A histidine sits on a helix of thiamine diphosphokinase from Arcanobacterium, with an arginine just before it and an aspartate and a leucine about one turn further along. That helix and the strands and loops around it are the site for our binder, a nanobody. Every structure here is predicted, and every verdict on binding is computed from those models rather than measured.

The target sequence is: MEKNCAVVSGGAKSTLAGIENADFVVAVDHGLDYLLEAGIRPDLALGDFDSCAGNVPSGVKSVRLPRRKADTDTLAAFRHCLDLGYRNFTVYCAFGRRLDHLLANIQSFAFVAGQGGNVRVIGDDDELILIHDTEIILPARGPDHSLSVLSLSQVSLGVDIEGAEYEVHDFRMESVFPIGVSNEWKHGDVRIAVKQGTLAVIVSRKR

The starting nanobody is: QVQLVESGGGLVQPGRSLRLSCAASGYDISSNGLAWYRQAPGKQRELVASISFIGMTKYADSVKGRFTISRDNGKNTVYLQMNSLKPEDTAVYYCNVGTPNYWGQGTQVTVSS

In silico complex, binder last:
């Protein structure tokens, strides 16, 4: 059984559903406060001087990251867990607040996928899954959900989308032409695959 | 160019110790983690011990308490101290940097009477 690492980021506060199943919990910046408010003690807290210092409970390992590091605090958390051999990640509270942080986080998720990591990002209304040179099966959803598939590589080759309203096979998907937005489940599970490249797979609840 | 060179392998009797070294060049281990993997004939490569860039360690259950990973950032070298060696520890041992993913050529450890 592969171990799962939960990363609680410092974006906008959102659901922590499923975090009880994690084998290792990392708090990043303000994500520590979200965990403590939920009564959950992380295994590690990471951050810079402004975020991690304020409220670390006794018995929680904390690491202050140098300001001159090239990595964001979220990327540092991933690098740490990758170094320790974790490859399955569930990320929480990573959306919202600042657009630049959101975009940097998405780039970090793509990096982790390129290193062989399985990344799922959980929000209140959106779930983001990163796949790299692989496939996933998404369980059937009702008409209150949409499915979007975007290339994070300049070009992704061999893209399959099966079981959705709009299907493609062995498709060449370019990052600057986002034609995979707002798809829907048809009758069963959806299969999404990419032979070469990184895809962002987004499941959203319609409002 | 990144090079990882393992050394310290050899033939030893059960119960003895070995210390493996992984010297890195073209790569700063102080900013990155390193790991030791092993592969026995006919088996999959498995993680033995790892140390993250911030210094936290993780061990396979089969070696916990017997093996110790450490690093010397000044020498750009990672070590694996292997105590109480068993025949089941016989394998080629590789050091690895995960980011970018790069492997050394390996060093043979053989534990037998």

Residues are numbered sequentially along each chain, not by an antibody scheme. Each mutant is made from the template, the best design so far, and compared with it.

What happens if we change F to W at position 53, in the binder's CDR2? The mutant is expected to be a stronger binder, and it becomes the template. The phenylalanine lies against the target's A76, R79 and H80, with its backbone hydrogen-bonded to D83. Tryptophan keeps all of this, reaches L65, and adds a hydrogen bond to the backbone of A76. The indole probably helps by offering both a broader face and an NH donor.

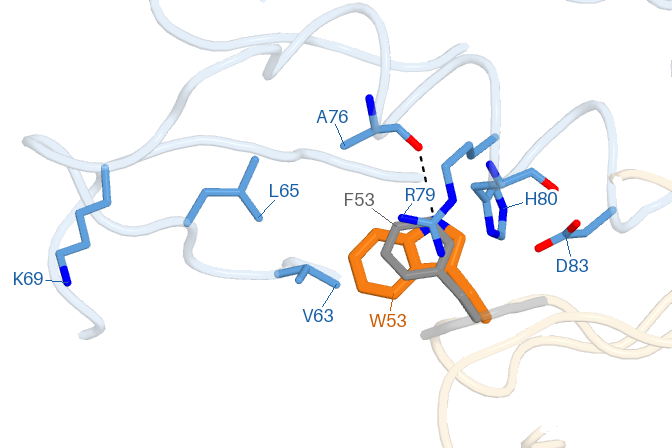
F to W at position 53 near the target's L65, A76, R79 and H80, with the old side chain gray, the new one orange and target residues blue. Each close-up shows one of several predicted models, with close polar atoms joined by dashes; some don't hold up in repeat predictions, and the text doesn't count them.

How about G to S at position 98, in CDR3? Stronger binding is predicted, so we carry the serine forward. Glycine only grazes the target's Q115, whereas serine rests against L82 and hydrogen-bonds to D83. The binder's T99 loses a hydrogen bond to Q115, but a hydroxyl paired with the aspartate seems to be worth more.

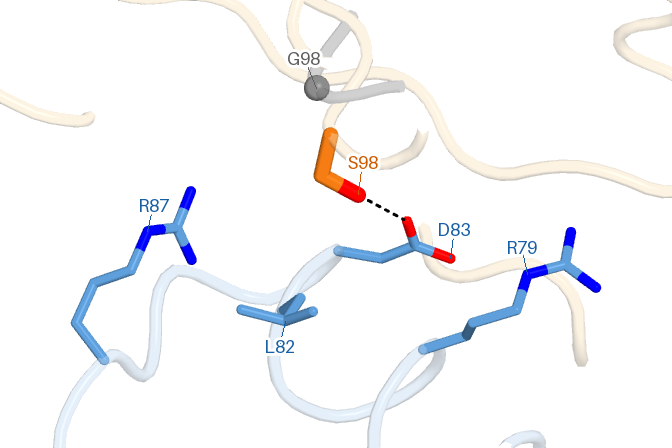
G to S at position 98, with the target's R79, L82, D83 and R87.

What does W to Q at position 53 do? We expect a much weaker binder. Tryptophan spans the target's L65, A76, R79 and H80, and with glutamine the model cannot place the nanobody reliably. Glutamine can donate a hydrogen bond too, while phenylalanine holds a pose without a side-chain donor, so the aromatic surface looks like the essential part.

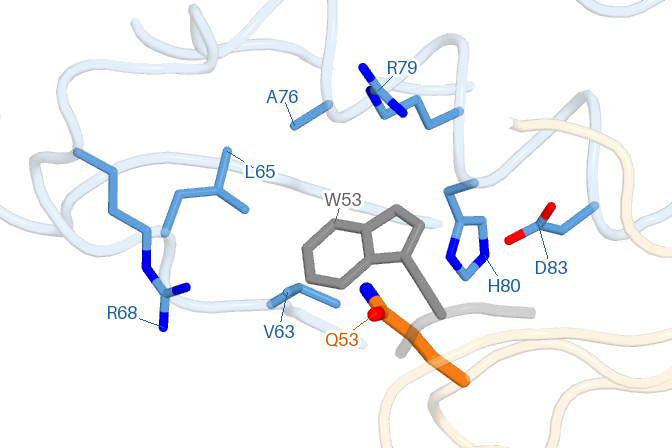
W to Q at position 53, with the target's L65, A76, R79, H80 and D83.

Suppose we change S to N at position 52, next door in CDR2? Predicted binding is far weaker, and no dependable pose emerges. The template's serine hydrogen-bonds to the target's H80 while nestling among H80, D83 and L84. Asparagine is also polar, but its larger amide probably cannot fit where the hydroxyl does.

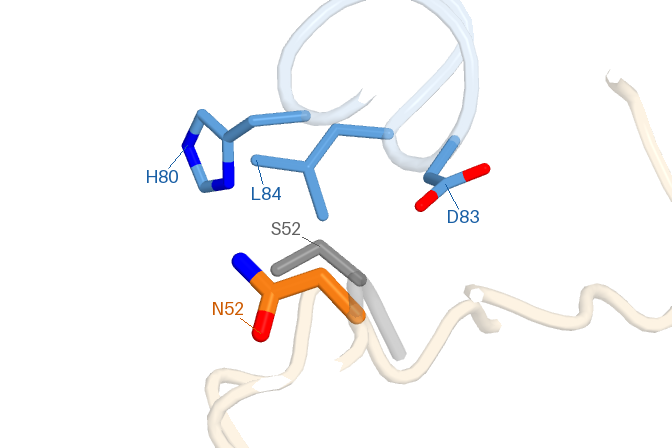
S to N at position 52, laid onto the template's pose, with the target's H80, D83 and L84.

What about T to I at position 57, further along CDR2? This mutant is expected to be a weaker binder. Threonine just brushes the target's L84, and isoleucine makes no consistent contact. Elsewhere, the binder's S50 gains a hydrogen bond to the backbone of D83 and its T99 meets R79. Those gains do not explain the decline, and we keep threonine.

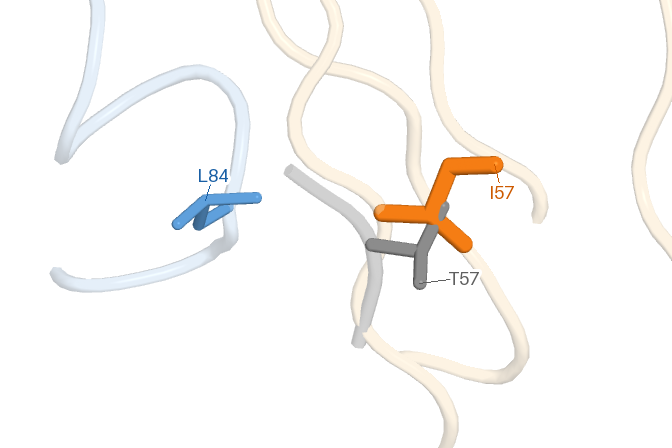
T to I at position 57, with the target's L84.

How does S to K at position 52 fare? A much weaker binder is the prediction, without a trustworthy pose. A lysine might seem a natural partner for the target's D83, but the serine it replaces is also tucked against H80 and L84. Taken with asparagine, this suggests a space too tight for a longer side chain, charged or neutral.

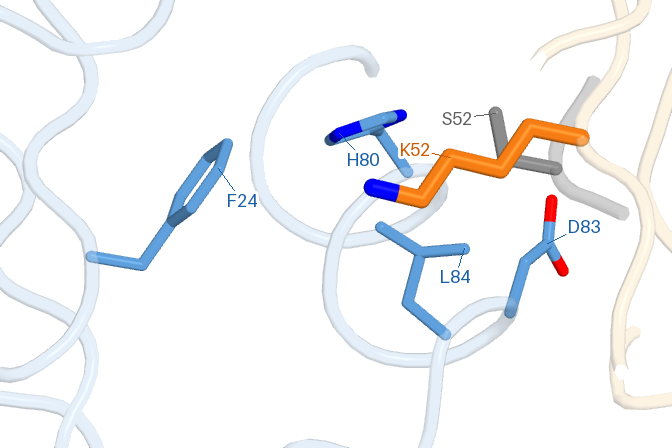
S to K at position 52, laid onto the template's pose, with the target's F24, H80, D83 and L84.

What follows from G to Y at position 33, in CDR1? The mutant is expected to bind far more weakly, and its position on the target becomes uncertain. In this template the glycine makes only faint contact with the target's D83. Faint contact need not mean spare room: glycine may let the loop approach the helix more closely than a ring would allow.

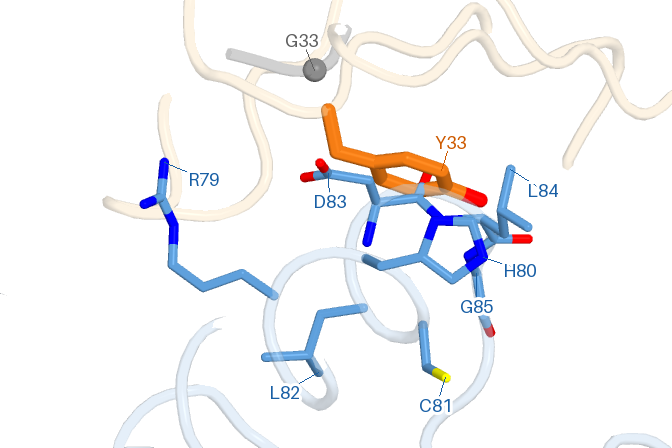
G to Y at position 33, laid onto the template's pose, with the target's residues R79 through G85.

And if we change K to R at position 58, in CDR2? We get what is expected to be a stronger binder, and it takes over as the template. Lysine leans on the target's L84. Arginine keeps that contact, hydrogen-bonds to the backbone of L84 and extends to Y86. Both are positively charged, so the gain likely comes from the flat guanidinium group and its several donors, which suit an exposed carbonyl at the end of a helix.

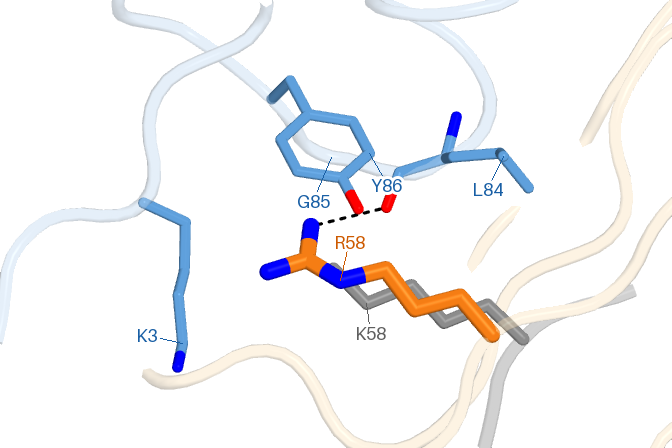
K to R at position 58, with the target's K3, L84, G85 and Y86.

What would G to R at position 33 give? Far weaker binding is expected, and the model settles on no convincing arrangement. In the current template, the glycine's backbone hydrogen-bonds to the target's D83. Arginine could complement that acid in principle, yet it fares like tyrosine. The simplest reading is that a bulky side chain obstructs the backbone's approach.

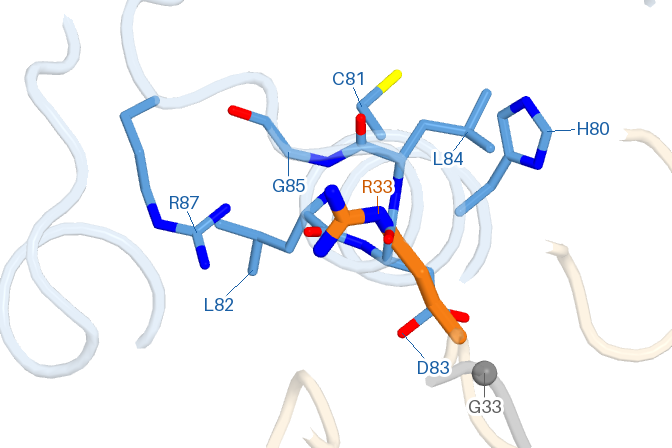
G to R at position 33, laid onto the template's pose, with the target's H80, D83, L84 and R87.

What do we get from S to N at position 50, at the start of CDR2? This one is predicted to be a much weaker binder. The serine sits against the target's L84 and hydrogen-bonds to its backbone, while the asparagine mutant has no reliable pose. A bond to the main chain demands the right distance and angle, which the longer amide may be unable to meet.

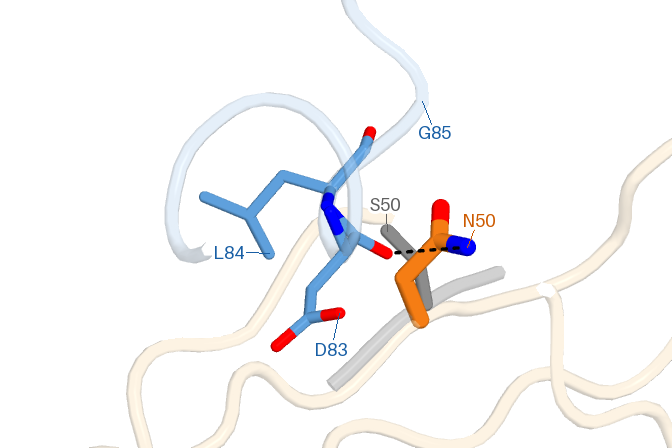
S to N at position 50, with the target's D83, L84 and G85.

How does I to M at position 54, in CDR2, compare? The expectation is a weaker binder. Isoleucine fits against the target's L44, V63 and H80, a largely hydrophobic patch where the strands meet the helix. Methionine touches all three and adds L46, so reach alone does not account for the result. Perhaps the stiffer, branched isoleucine gives up less freedom on binding.

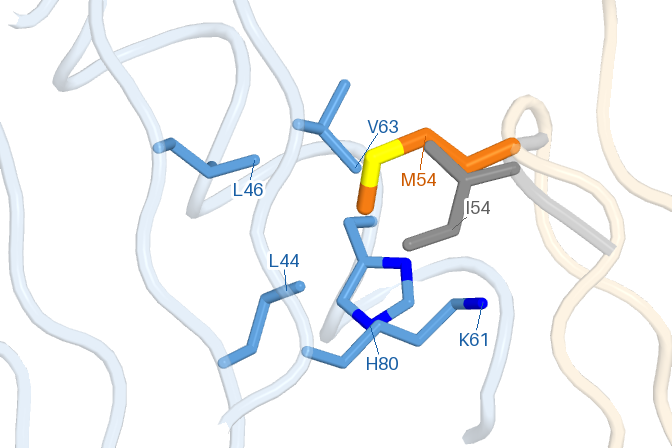
I to M at position 54, with the target's L44, L46, V63 and H80.

And I to R at position 54? Here the mutant is expected to be a far weaker binder, with no well-defined pose. The isoleucine's contacts with the target's L44 and V63 are nonpolar, and neither side chain can satisfy a buried charge. That could be why arginine costs so much more than methionine, which at least remains hydrophobic.

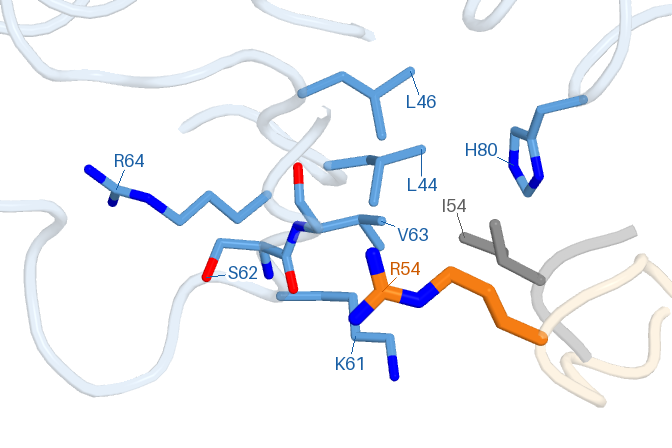
I to R at position 54, laid onto the template's pose, with the target's L44, L46, K61, V63 and H80.

What happens with S to Y at position 31, in CDR1? The mutant is predicted to bind more weakly. The template's serine has only glancing contact with the target's R79, and the tyrosine hydrogen-bonds to R79 through its backbone. Serine makes that same bond in the starting design, so the ring adds no contact of its own. Why it should do harm is unclear from the contacts.

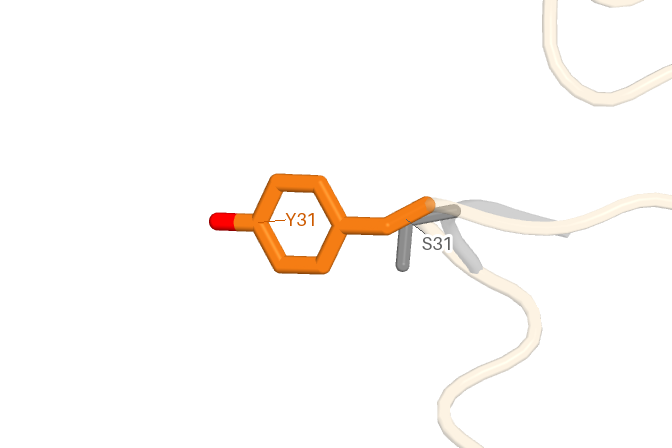
S to Y at position 31, with no target residue near enough to be drawn.

What about S to T at position 50? A much weaker binder is expected. Threonine still touches the target's L84 and now meets D83, but the hydrogen bond moves from the backbone of L84 to that of D83. Meanwhile the binder's S98 loses both its contact with L82 and its bond to D83. One extra methyl group appears to shift how the nanobody sits, which fits the poor tolerance for asparagine here.

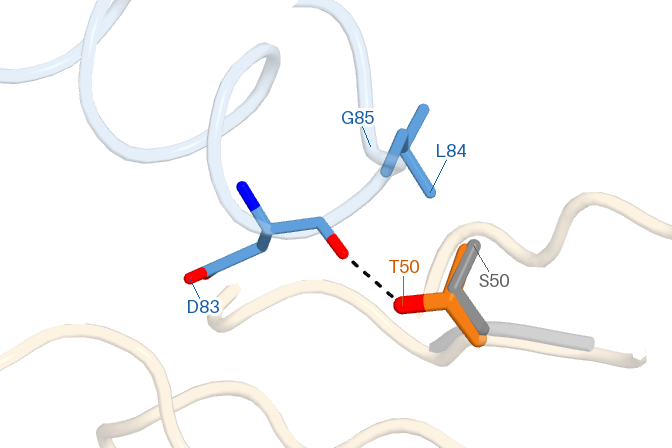
S to T at position 50, with the target's D83, L84 and G85.

Where does S to W at position 98 take us? The mutant is expected to be a stronger binder, and we adopt it as the template. Like serine, tryptophan contacts the target's L82 and hydrogen-bonds to D83, but it also spreads over R79, F111 and Q115. The binder's T99 gives up its contact with F111. The indole seems to preserve the polar link while covering a surface that glycine and serine are too small to fill.

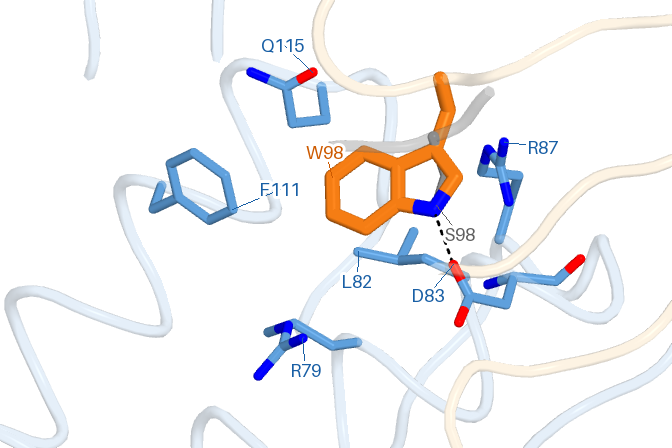
S to W at position 98, with the target's R79, L82, D83, F111 and Q115.

What does I to W at position 51, in CDR2, bring? Predicted binding is weaker, so isoleucine stays. Both side chains are marginal to the interface, scarcely meeting the target's D83 and L84, but the mutant loses the backbone hydrogen bond from the binder's G33 to D83. Position 51 usually faces into the nanobody, so the extra bulk may disturb the neighboring loop.

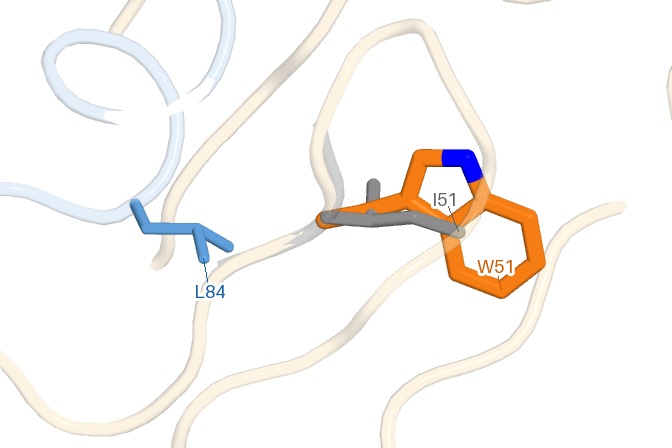
I to W at position 51, with the target's L84.

The best design overall carries F to W at position 53, K to R at position 58, and G to W at position 98, reached by way of serine. It is expected to be a much stronger binder than the starting nanobody, and its interface is modelled with confidence.

Its sequence is: QVQLVESGGGLVQPGRSLRLSCAASGYDISSNGLAWYRQAPGKQRELVASISWIGMTRYADSVKGRFTISRDNGKNTVYLQMNSLKPEDTAVYYCNVWTPNYWGQGTQVTVSS

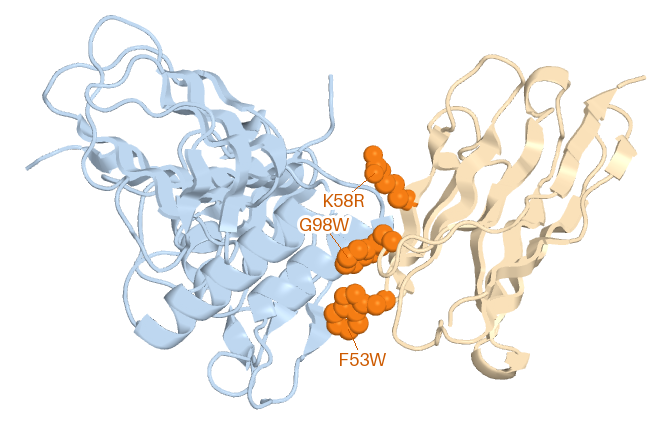
The whole final complex, with the target pale blue, the binder pale orange and the side chains that differ from the start as orange spheres.

So what does this target want? The predictions favor a binder that grips the helix around H80 and D83, with large side chains at the edges and small ones in the middle. Tryptophan suits the binder's positions 53 and 98, the first covering the target's A76, R79 and H80, the second R79, L82, F111 and Q115, and each adding a hydrogen bond. Arginine at 58 engages the target's L84 and Y86. The binder's I54 supplies a branched hydrophobic group for L44 and V63, and its M56, never varied here, lies against F24, L44, K61 and H80.

In the middle, the models prefer glycine at the binder's position 33, for a backbone bond to the target's D83, and serine at 50 and 52, for bonds to the L84 backbone and to H80. They argue against enlarging any of those three, losing the ring at 53, or putting a charge at 54. Larger residues at 31, 51 and 57 are also disfavored. Added bulk is predicted to help where it meets target surface and leaves the existing hydrogen bonds to the helix intact.